Side-chain changes in a nanobody modelled against a DUF814 domain

The binder covers a surface made up of the target's C-terminal strand and tail, the end of a helix with the loop that follows it, and a neighbouring strand that runs into an acidic loop. The target is a DUF814 domain-containing protein from a Lentisphaerota bacterium, and the sequence may be just one domain of it. The structures and outcomes described here are all computed, and none has been measured.

Target sequence: MKPNPITVTFWKYDLGDGWEAWAGKTEVDNDLVSFRLAHPEDFWFHINGLPGSHVILKFTGDTEDKPEPTRQLKDAAAIAAYHSKARNAGNVAVTCTKAKFVSKPKGAKPGSVQVRQTNNLKAKPAIPKPPTDAKIILEYD

Starting nanobody: EVQLVESGGGLVQAGESLRLSCAASGSISSDAMMGWYRQPPGKQREGVAAINGDGIRMYAESVKGRFAISKANAKNTVYLQMNSLRPEDTAVYYCKVHTGSDPYWGQGTQVTVSS

Predicted complex (target, then binder):
């Protein structure tokens, strides 16, 4: 007997130079983005101290000349602030780390995580362009 | 350092099947994500299917139910079974292995589906 497939839904932003930001739509999607879709070395973003989407910044371009994601880090932080309770705020603090430093405490509610090795970025909530609605279908053995 | 060898592409008619293989050499971590992207003519590279270190399989919505990803851990090899092929599946298919800091890519194999 196979378990039913799970659809993960997220907003996908093409940030250029091979970089994409993926923002979860629901608390369940956020956990799936963070713990199933993210590679351990992807950047991870979340509004500091408020409810909001989990956002990963993923490199999908050619590896030979992987560009530094300076602008893309700022854009991903702004996207995380936009998809949060701080959407209409001025500059806010956004937590940035690697996905490997995000963990789920035993018994934590959907969307609640612990993080370490963090930086805070200041960002005004914004999106650089309209996202696409994206779906990935997960199958378990 | 990881090197990838892809095989199994070719020219087929719509409705037929192909099986792609990608053998990885070098040190592959147990948490590596392995999978396939494709680049249709004149379009950007897009994700097709992947399998993570926990064995969870991931599919783009456009291929779910037609394509199946699997891996043979003893051989460090990932497979893509492509059934019910359509002209829209025509692309260069790239193996991707993300282990450690950066992804590694194969050189690509052409899949052409004629109507």
């Amino acid at each position: 007997m196979k378990p039913n497939p799970i659809t993960v839904t997220f907003w996908k932003y093409d940030l250029g130079d091979g970089w994409e930001a993926w923002a979860g739509k629901t608390e369940v999607d956020n956990d799936l983005v963070s713990f199933r879709l993210a590679h351990p070395e992807d950047f991870w973003f979340h509004i500091n101290g408020l409810p909001g989407s989990h956002v990963i910044l993923k490199f999908t371009g050619d590896t030979e000349d992987k560009p530094e994601p300076t602008r893309q880090l700022k854009d991903a932080a702004a996207i995380a602030a936009y998809h949060s309770k701080a959407r209409n705020a001025g500059n806010v603090a956004v937590t940035c780390t690697k996905a490997k430093f995000v963990s789920k405490p035993k018994g934590a509610k959907p969307g609640s995580v612990q993080v370490r090795q963090t930086n805070n970025l200041k960002a005004k909530p914004a999106i650089p362009k309209p996202p696409t609605d994206a779906k990935i279908i997960l199958e378990y053995d | 350092e990881v090197q990838l060898v892809e095989s199994g592409g070719g020219l087929v008619q719509a409705g037929e099947s192909l099986r792609l293989s990608c053998a990885a050499s070098g040190s592959i971590s147990s948490d590596a994500m392995m999978g396939w992207y494709r680049q249709p003519p004149g379009k950007q590279r897009e994700g097709v299917a992947a399998i993570n270190g926990d064995g969870i399989r991931m599919y783009a919505e456009s291929v779910k139910g037609r394509f199946a990803i699997s891996k043979a851990n003893a051989k460090n090899t990932v497979y893509l079974q492509m059934n019910s092929l359509r002209p829209e599946d025509t692309a260069v298919y790239y193996c991707k292995v993300h282990t450690g800091s950066d992804p590694y890519w194969g050189q690509g194999t052409q899949v052409t589906v004629s109507s």

Residues are numbered sequentially along each chain, without an antibody numbering scheme. In the starting model, the binder's CDR2 lies along the target's C-terminal strand, while CDR3 and nearby framework residues face the loops. Each step changes the best design so far, called the parent, and is compared with it.

The first step changes P to I at position 103 in CDR3, and computed binding goes up sharply. The proline lies against target F59 and makes a backbone hydrogen bond to target T63. Isoleucine gives up that bond, keeps the contact with F59 and also reaches target K66. Its branched hydrocarbon may fit better between the aromatic ring and the lysine's aliphatic stem, and removing proline also frees the backbone. Nearby, binder W105 gains a backbone hydrogen bond to target E64, while salt bridges from binder R45 to target D62 and from binder D102 to target K66 disappear. This design becomes the parent.

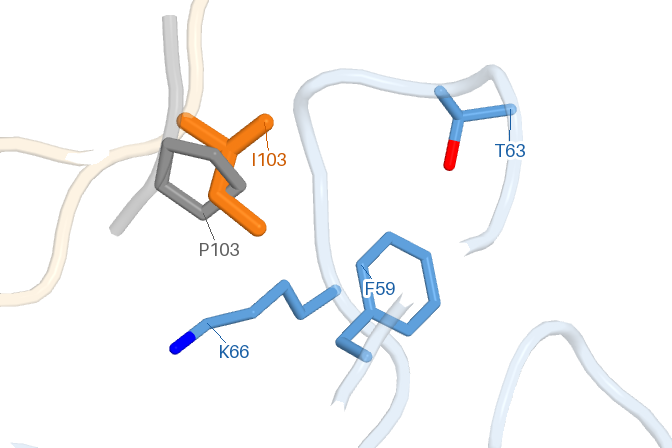
P to I at binder position 103 beside target F59, T63 and K66, with the old side chain in gray, the new one in orange and target residues in blue. These views use one predicted model apiece and draw its polar contacts as dashes; the text counts only contacts that most of the models share.

The next step combines R to H at position 57, Y to V at 59, H to R at 98 and I to F at 103. It ranks far lower, and the parent is kept. In the parent, binder R57 and Y59 pair their backbones with target E139 and I137, and R57 forms salt bridges with target E139 and D141. Binder H98 rests on target H39, and I103 on target F59 and K66. The variant cannot be placed reliably on the target, so its contacts are unknown and no single change can be blamed.

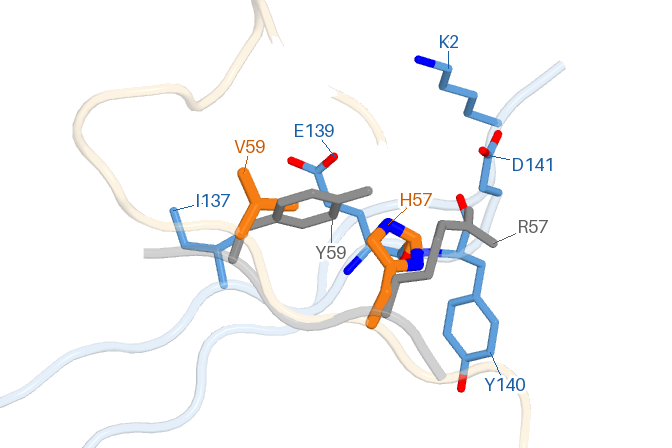
R to H at binder position 57 and Y to V at 59, with target K2, I137, E139, Y140 and D141.

Changing M to W at position 33, N to T at 52, Y to F at 59 and Y to K at 104 is favored by the calculation. In CDR1, methionine touches only target H39, whereas tryptophan spreads across target L37, A38, H39 and P40. Binder T52 loses the asparagine's hydrogen bond to the backbone of target R36. Binder F59 keeps the tyrosine's contacts, and K104, like its predecessor, only grazes target E64. In the framework, binder E61 meets target K135, and binder K64 loses its salt bridge to target E139. The broad indole contact is a plausible source of the gain, but this step cannot separate the changes. All four are carried forward.

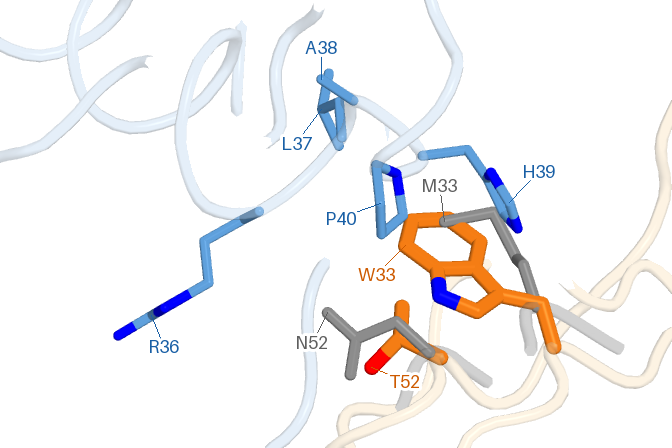
M to W at binder position 33 and N to T at 52, with target R36, L37, A38, H39 and P40.

With M to F at position 58 in CDR2, computed binding goes down. Both side chains sit against the hydrophobic patch of target L37, I136 and L138, but with phenylalanine present, binder I56 loses contact with L138. A flexible methionine may fit this patch without displacing its neighbour as a rigid ring seems to do. Methionine stays.

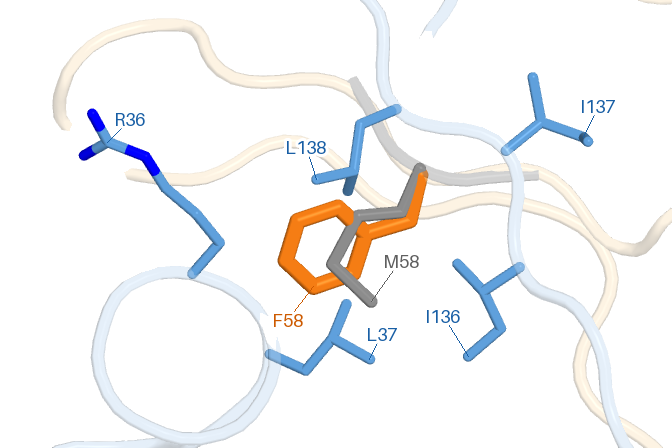
M to F at binder position 58, with target R36, L37, I136, I137 and L138.

The change of I to L at position 56 is predicted to be tolerated, with about the same rank. Either isomer lies against target R36, L138 and Y140, which suggests that the position of the branch matters little on this surface. The parent retains isoleucine.

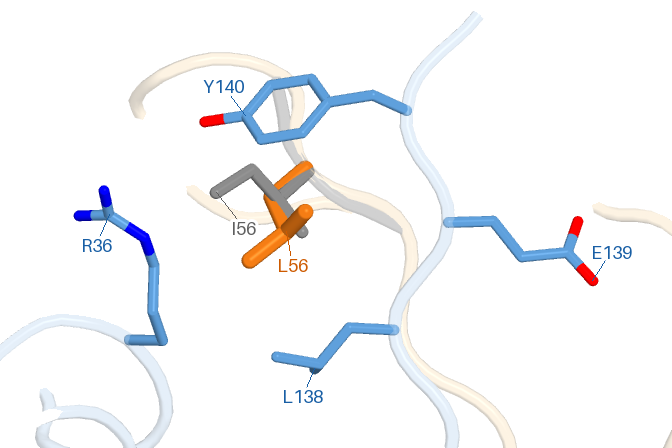
I to L at binder position 56, with target R36, L138, E139 and Y140.

A step with R to S at position 57, H to S at 98, S to G at 101 and I to P at 103 is strongly disfavored by the calculation. No dependable model of the complex emerges. The changes remove the arginine that pairs with target E139 and D141 and the ring that covers target H39, and they undo the earlier gain at 103. Binder S101 has only slight contact with target E41 and K66 to lose. Weakening several parts of the interface at once may explain the result, and the parent stands.

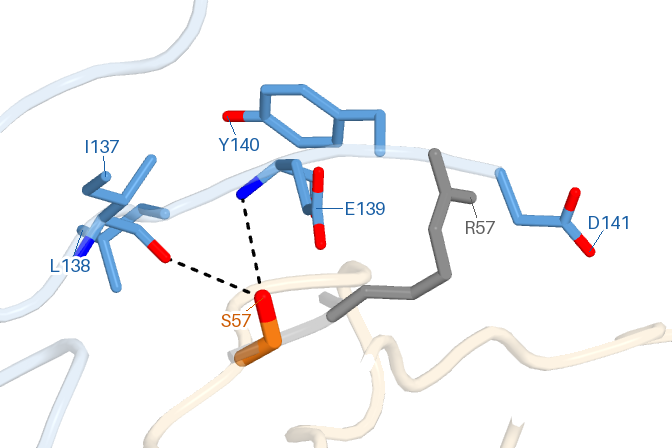
R to S at binder position 57, with target I137, L138, E139, Y140 and D141.

Changing G to Y at position 100 in CDR3 gives a design that ranks lower. Glycine only brushes target H39 and E41, while tyrosine lies against E41 and forms a hydrogen bond with target K100. Binder W105 gains contact with target G61, but binder I103 loses target K66. Accommodating the tyrosine may shift the loop at a cost that outweighs the added contacts. The change is dropped.

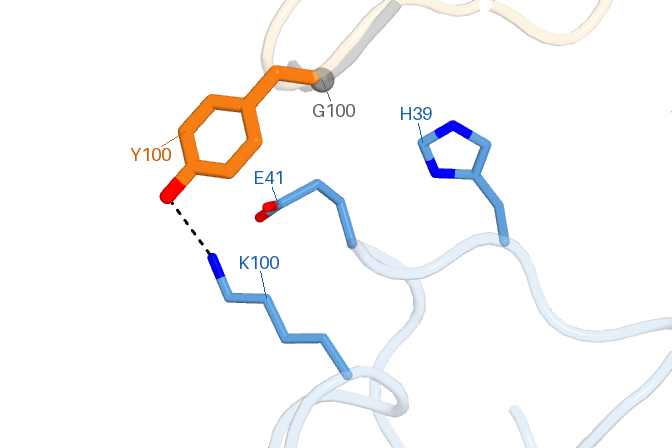
G to Y at binder position 100, with target H39, E41 and K100.

The change of D to K at position 102 is predicted to be advantageous. Neither side chain makes a lasting contact with the target in this background, so direct contacts do not explain the gain. Binder H98 does acquire a hydrogen bond to target K66. The charge reversal may also suit the acidic loop that CDR3 faces, which carries target D62, E64 and D65. The lysine design becomes the parent.

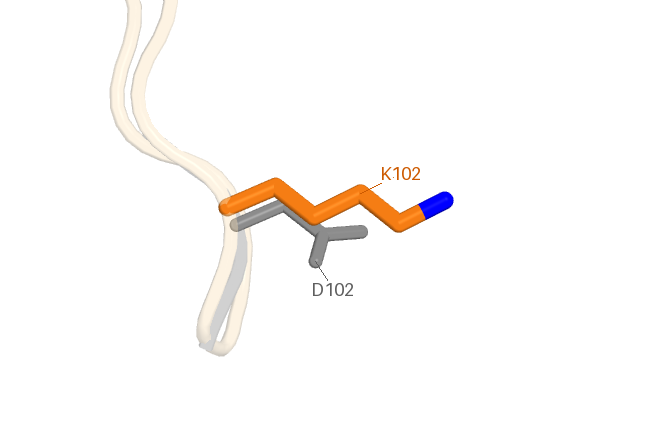
D to K at binder position 102, with no target residue close enough to be drawn.

With I to L at position 103, computed binding is essentially unchanged. Leucine keeps the contacts with target F59 and K66 and adds one with target E64, to no evident benefit. An aliphatic side chain of this size appears sufficient, and isoleucine is retained.

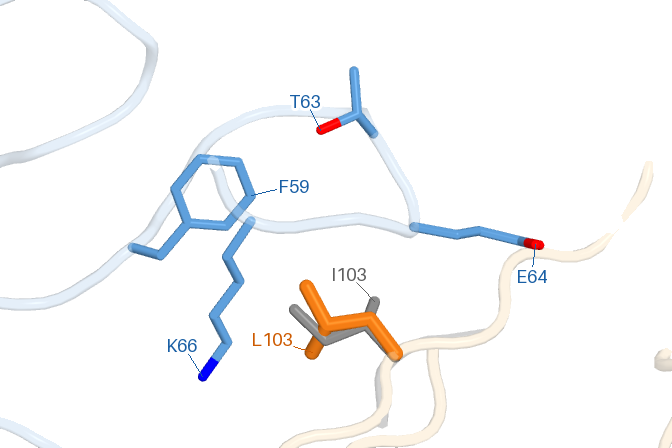
I to L at binder position 103, with target F59, T63, E64 and K66.

Returning F to Y at position 59 leaves the rank about where it is. Both residues pair through the backbone with target I137 and lay their ring against target E139. The hydroxyl appears to make little difference, so its earlier removal is unlikely to account for that step's gain. The parent keeps phenylalanine.

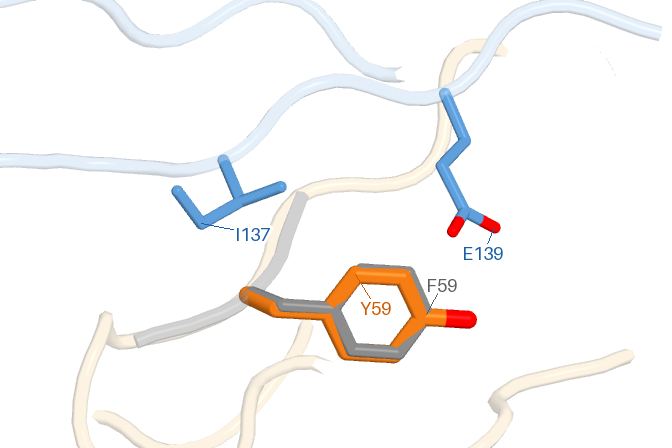
F to Y at binder position 59, with target I137 and E139.

The combination of R to H at position 57, M to R at 58, H to Q at 98 and K to N at 104 is predicted to be severely damaging. None of the new residues holds a stable contact. The binder loses the ionic pairing of R57 with the target's tail, the hydrophobic contacts of M58, the hold of H98 on target H39 and K66, and the salt bridge that K104 makes with target E64 in the parent. Binder I103 also leaves target F59. A charged arginine is probably a poor match for the hydrophobic patch at 58, though its share of the loss is unknown. The variant is discarded.

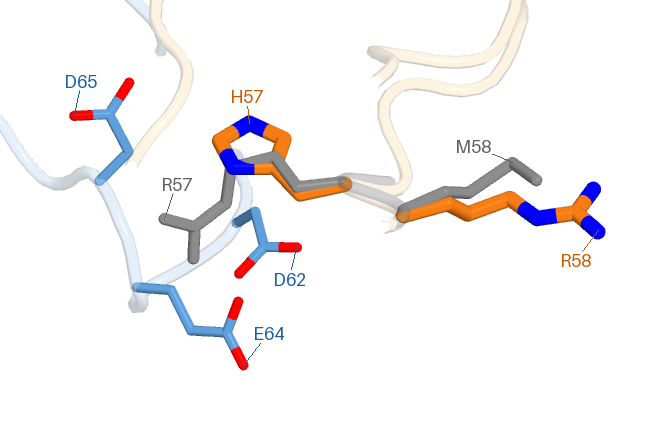
R to H at binder position 57 and M to R at 58, with the old binder laid onto the new pose and target D62, E64 and D65 drawn.

Changing I to L at position 28, R to K at 57, F to Y at 59 and K to Y at 104 is disfavored by the calculation. Binder position 28 has no persistent contact before or after, and position 59 keeps its contacts. Binder K57 preserves the backbone pairing and the salt bridge to target D141, but loses the bridge to target E139 and a hydrogen bond to the backbone of target Y140. Binder Y104 no longer engages target E64. Either set of losses could contribute, and the parent is kept.

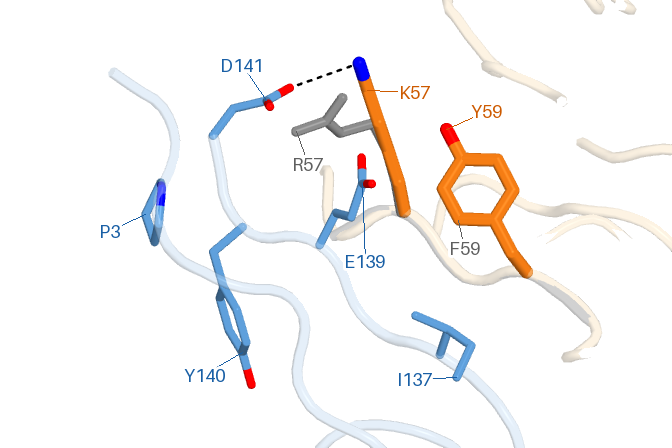
R to K at binder position 57 and F to Y at 59, with target P3, I137, E139, Y140 and D141.

On its own, R to K at position 57 ranks level with the parent. The same bonds to target E139 and Y140 are lost, so the backbone pairing and a positive charge near target D141 appear to be enough. Since tyrosine at 59 is also neutral alone, the preceding decline points toward the loss of binder K104, although position 28 or a combined effect cannot be excluded. Arginine stays.

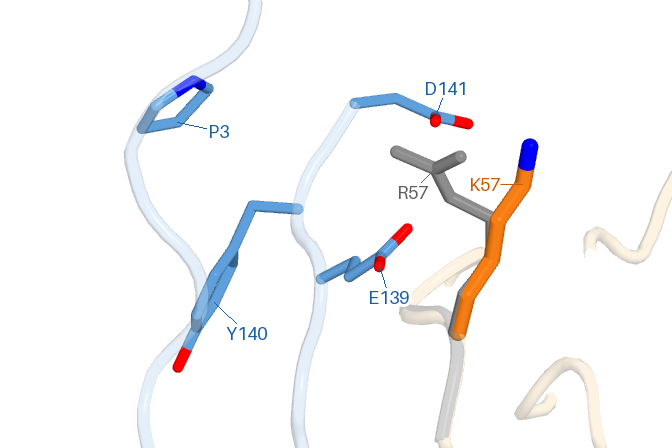
R to K at binder position 57, with target P3, E139, Y140 and D141.

The change of H to R at position 98 is predicted to be tolerated, without a gain. Arginine still lies on target H39 and adds a salt bridge to target D42, but it replaces the hydrogen bond to target K66 with a close approach of like charges. These effects may cancel. Histidine remains in the parent.

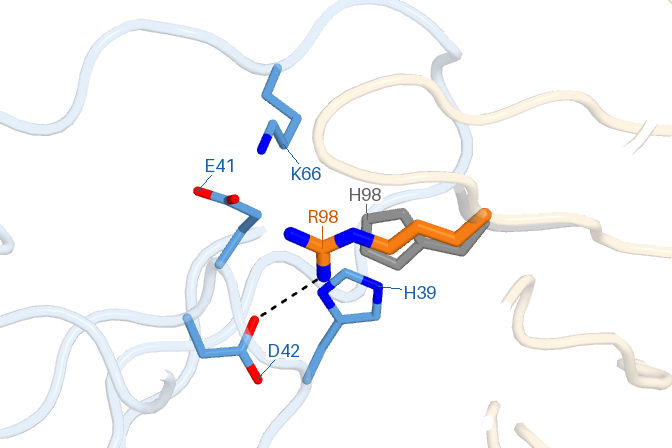
H to R at binder position 98, with target H39, E41, D42 and K66.

For G to H at position 100, computed binding holds steady. Like glycine, histidine makes only glancing contact with target H39 and E41, while binder T99 gains a backbone hydrogen bond to H39. The position evidently has room for a ring, so the tyrosine result probably reflects that residue's longer reach or its particular placement. Glycine is kept.

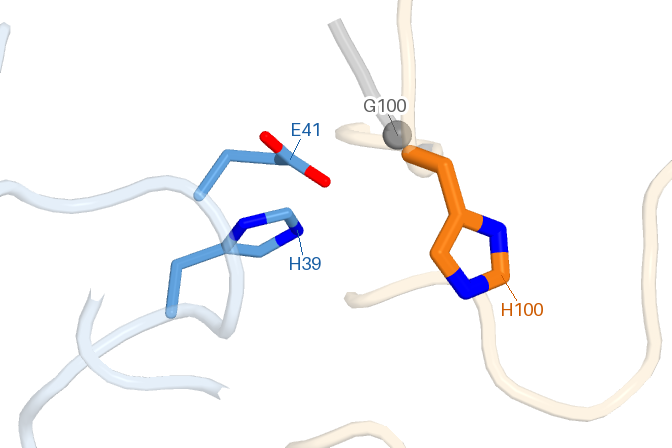
G to H at binder position 100, with target H39 and E41.

Changing I to Y at position 56 produces no clear movement in rank. Tyrosine covers target R36, L138 and Y140 as isoleucine does and adds a hydrogen bond to R36, but binder M58 loses contact with L138. Positions 56 and 58 seem to share the space over this leucine, so that a ring at either can displace the other. The parent is unchanged.

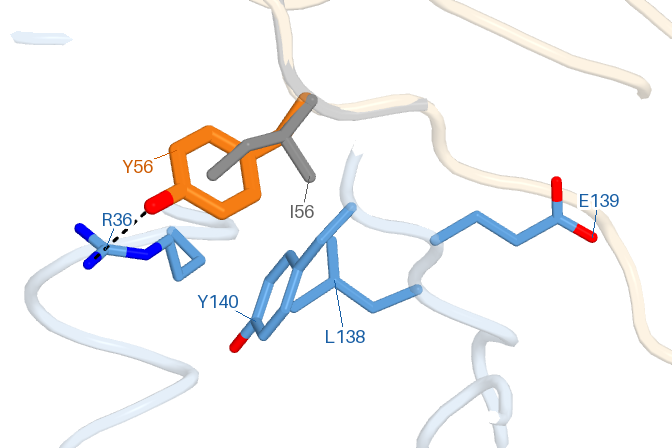
I to Y at binder position 56, with target R36, L138, E139 and Y140.

With R to L at position 57, M to F at 58, F to S at 59 and H to F at 98, computed binding goes down steeply. The backbone pairing survives, but binder L57 cannot form salt bridges and S59 no longer covers target E139. Binder F58, already disfavored alone, occupies the same hydrophobic patch. Binder F98 keeps target H39 but loses the hydrogen bond to target K66. In CDR3, G100 gains a backbone bond to target K66 and K102 a salt bridge to target D65, while I103 leaves K66 and the adjoining W105 loses its bond to target E64. Backbone pairing thus seems insufficient without suitable side chains, and none of the changes is adopted.

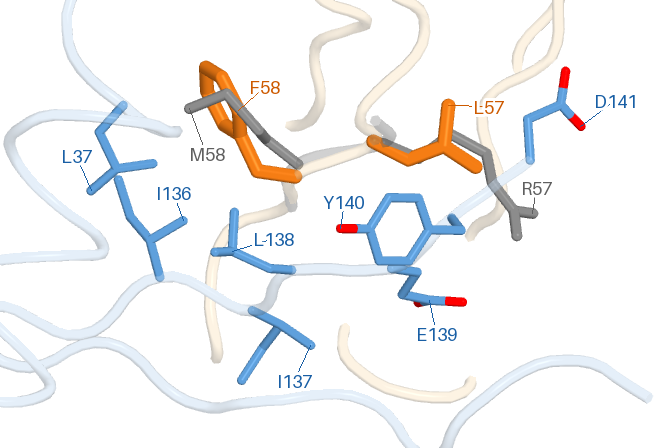
R to L at binder position 57 and M to F at 58, with target L37, I136, I137, L138, E139, Y140 and D141.

The change of W to L at position 33 ranks far lower. Tryptophan spans target L37 through P40, whereas leucine makes no consistent contact. Hydrogen bonds from binder H98 to target K66 and from binder W105 to target E64 also vanish. Hydrophobicity alone seems inadequate here, and the indole's breadth may help seat the rest of the binder. This supports a role for tryptophan in the earlier combined gain, although the comparison here is with leucine and not the original methionine. Tryptophan stays.

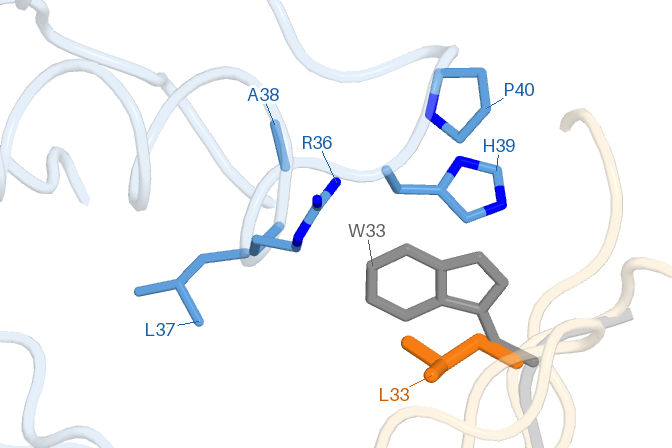
W to L at binder position 33, with target R36, L37, A38, H39 and P40.

The best design overall is the parent established by D to K at position 102. It differs from the start by carrying W33, T52, F59, K102, I103 and K104. It ranks far higher than the starting nanobody, and its interface is predicted with confidence.

Final nanobody: EVQLVESGGGLVQAGESLRLSCAASGSISSDAWMGWYRQPPGKQREGVAAITGDGIRMFAESVKGRFAISKANAKNTVYLQMNSLRPEDTAVYYCKVHTGSKIKWGQGTQVTVSS

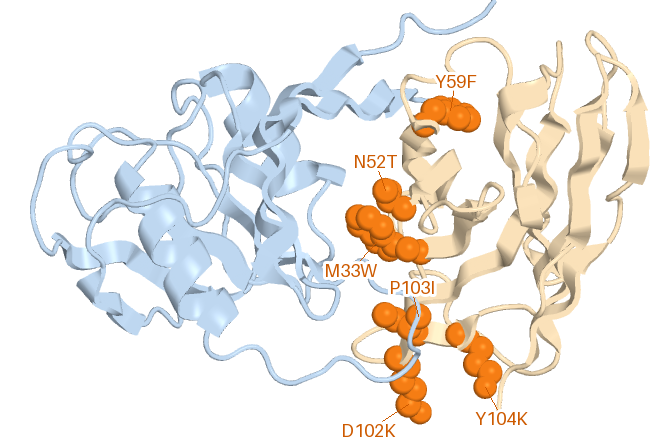
The whole final complex, with the target in pale blue, the binder in pale orange and the side chains that differ from the start as orange spheres.

Against this target, the predictions favor a binder whose CDR2 backbone pairs with target I137 and E139 through positions 59 and 57. They favor arginine or lysine at 57 for the acidic tail, phenylalanine or tyrosine at 59, and flexible methionine at 58 for target L37, I136 and L138. Binder position 56 accepts isoleucine, leucine or tyrosine. Away from the strand, they favor tryptophan at 33 across target L37 to P40, histidine or arginine at 98 against target H39, and isoleucine or leucine at 103 against target F59 and K66. Lysine is preferred to aspartate at 102 and, less certainly, is useful at 104 beside target E64. The calculations argue against leucine at 33, phenylalanine at 58, tyrosine at 100 and proline at 103, and against replacing several of the contacting side chains of CDR2 and CDR3 together.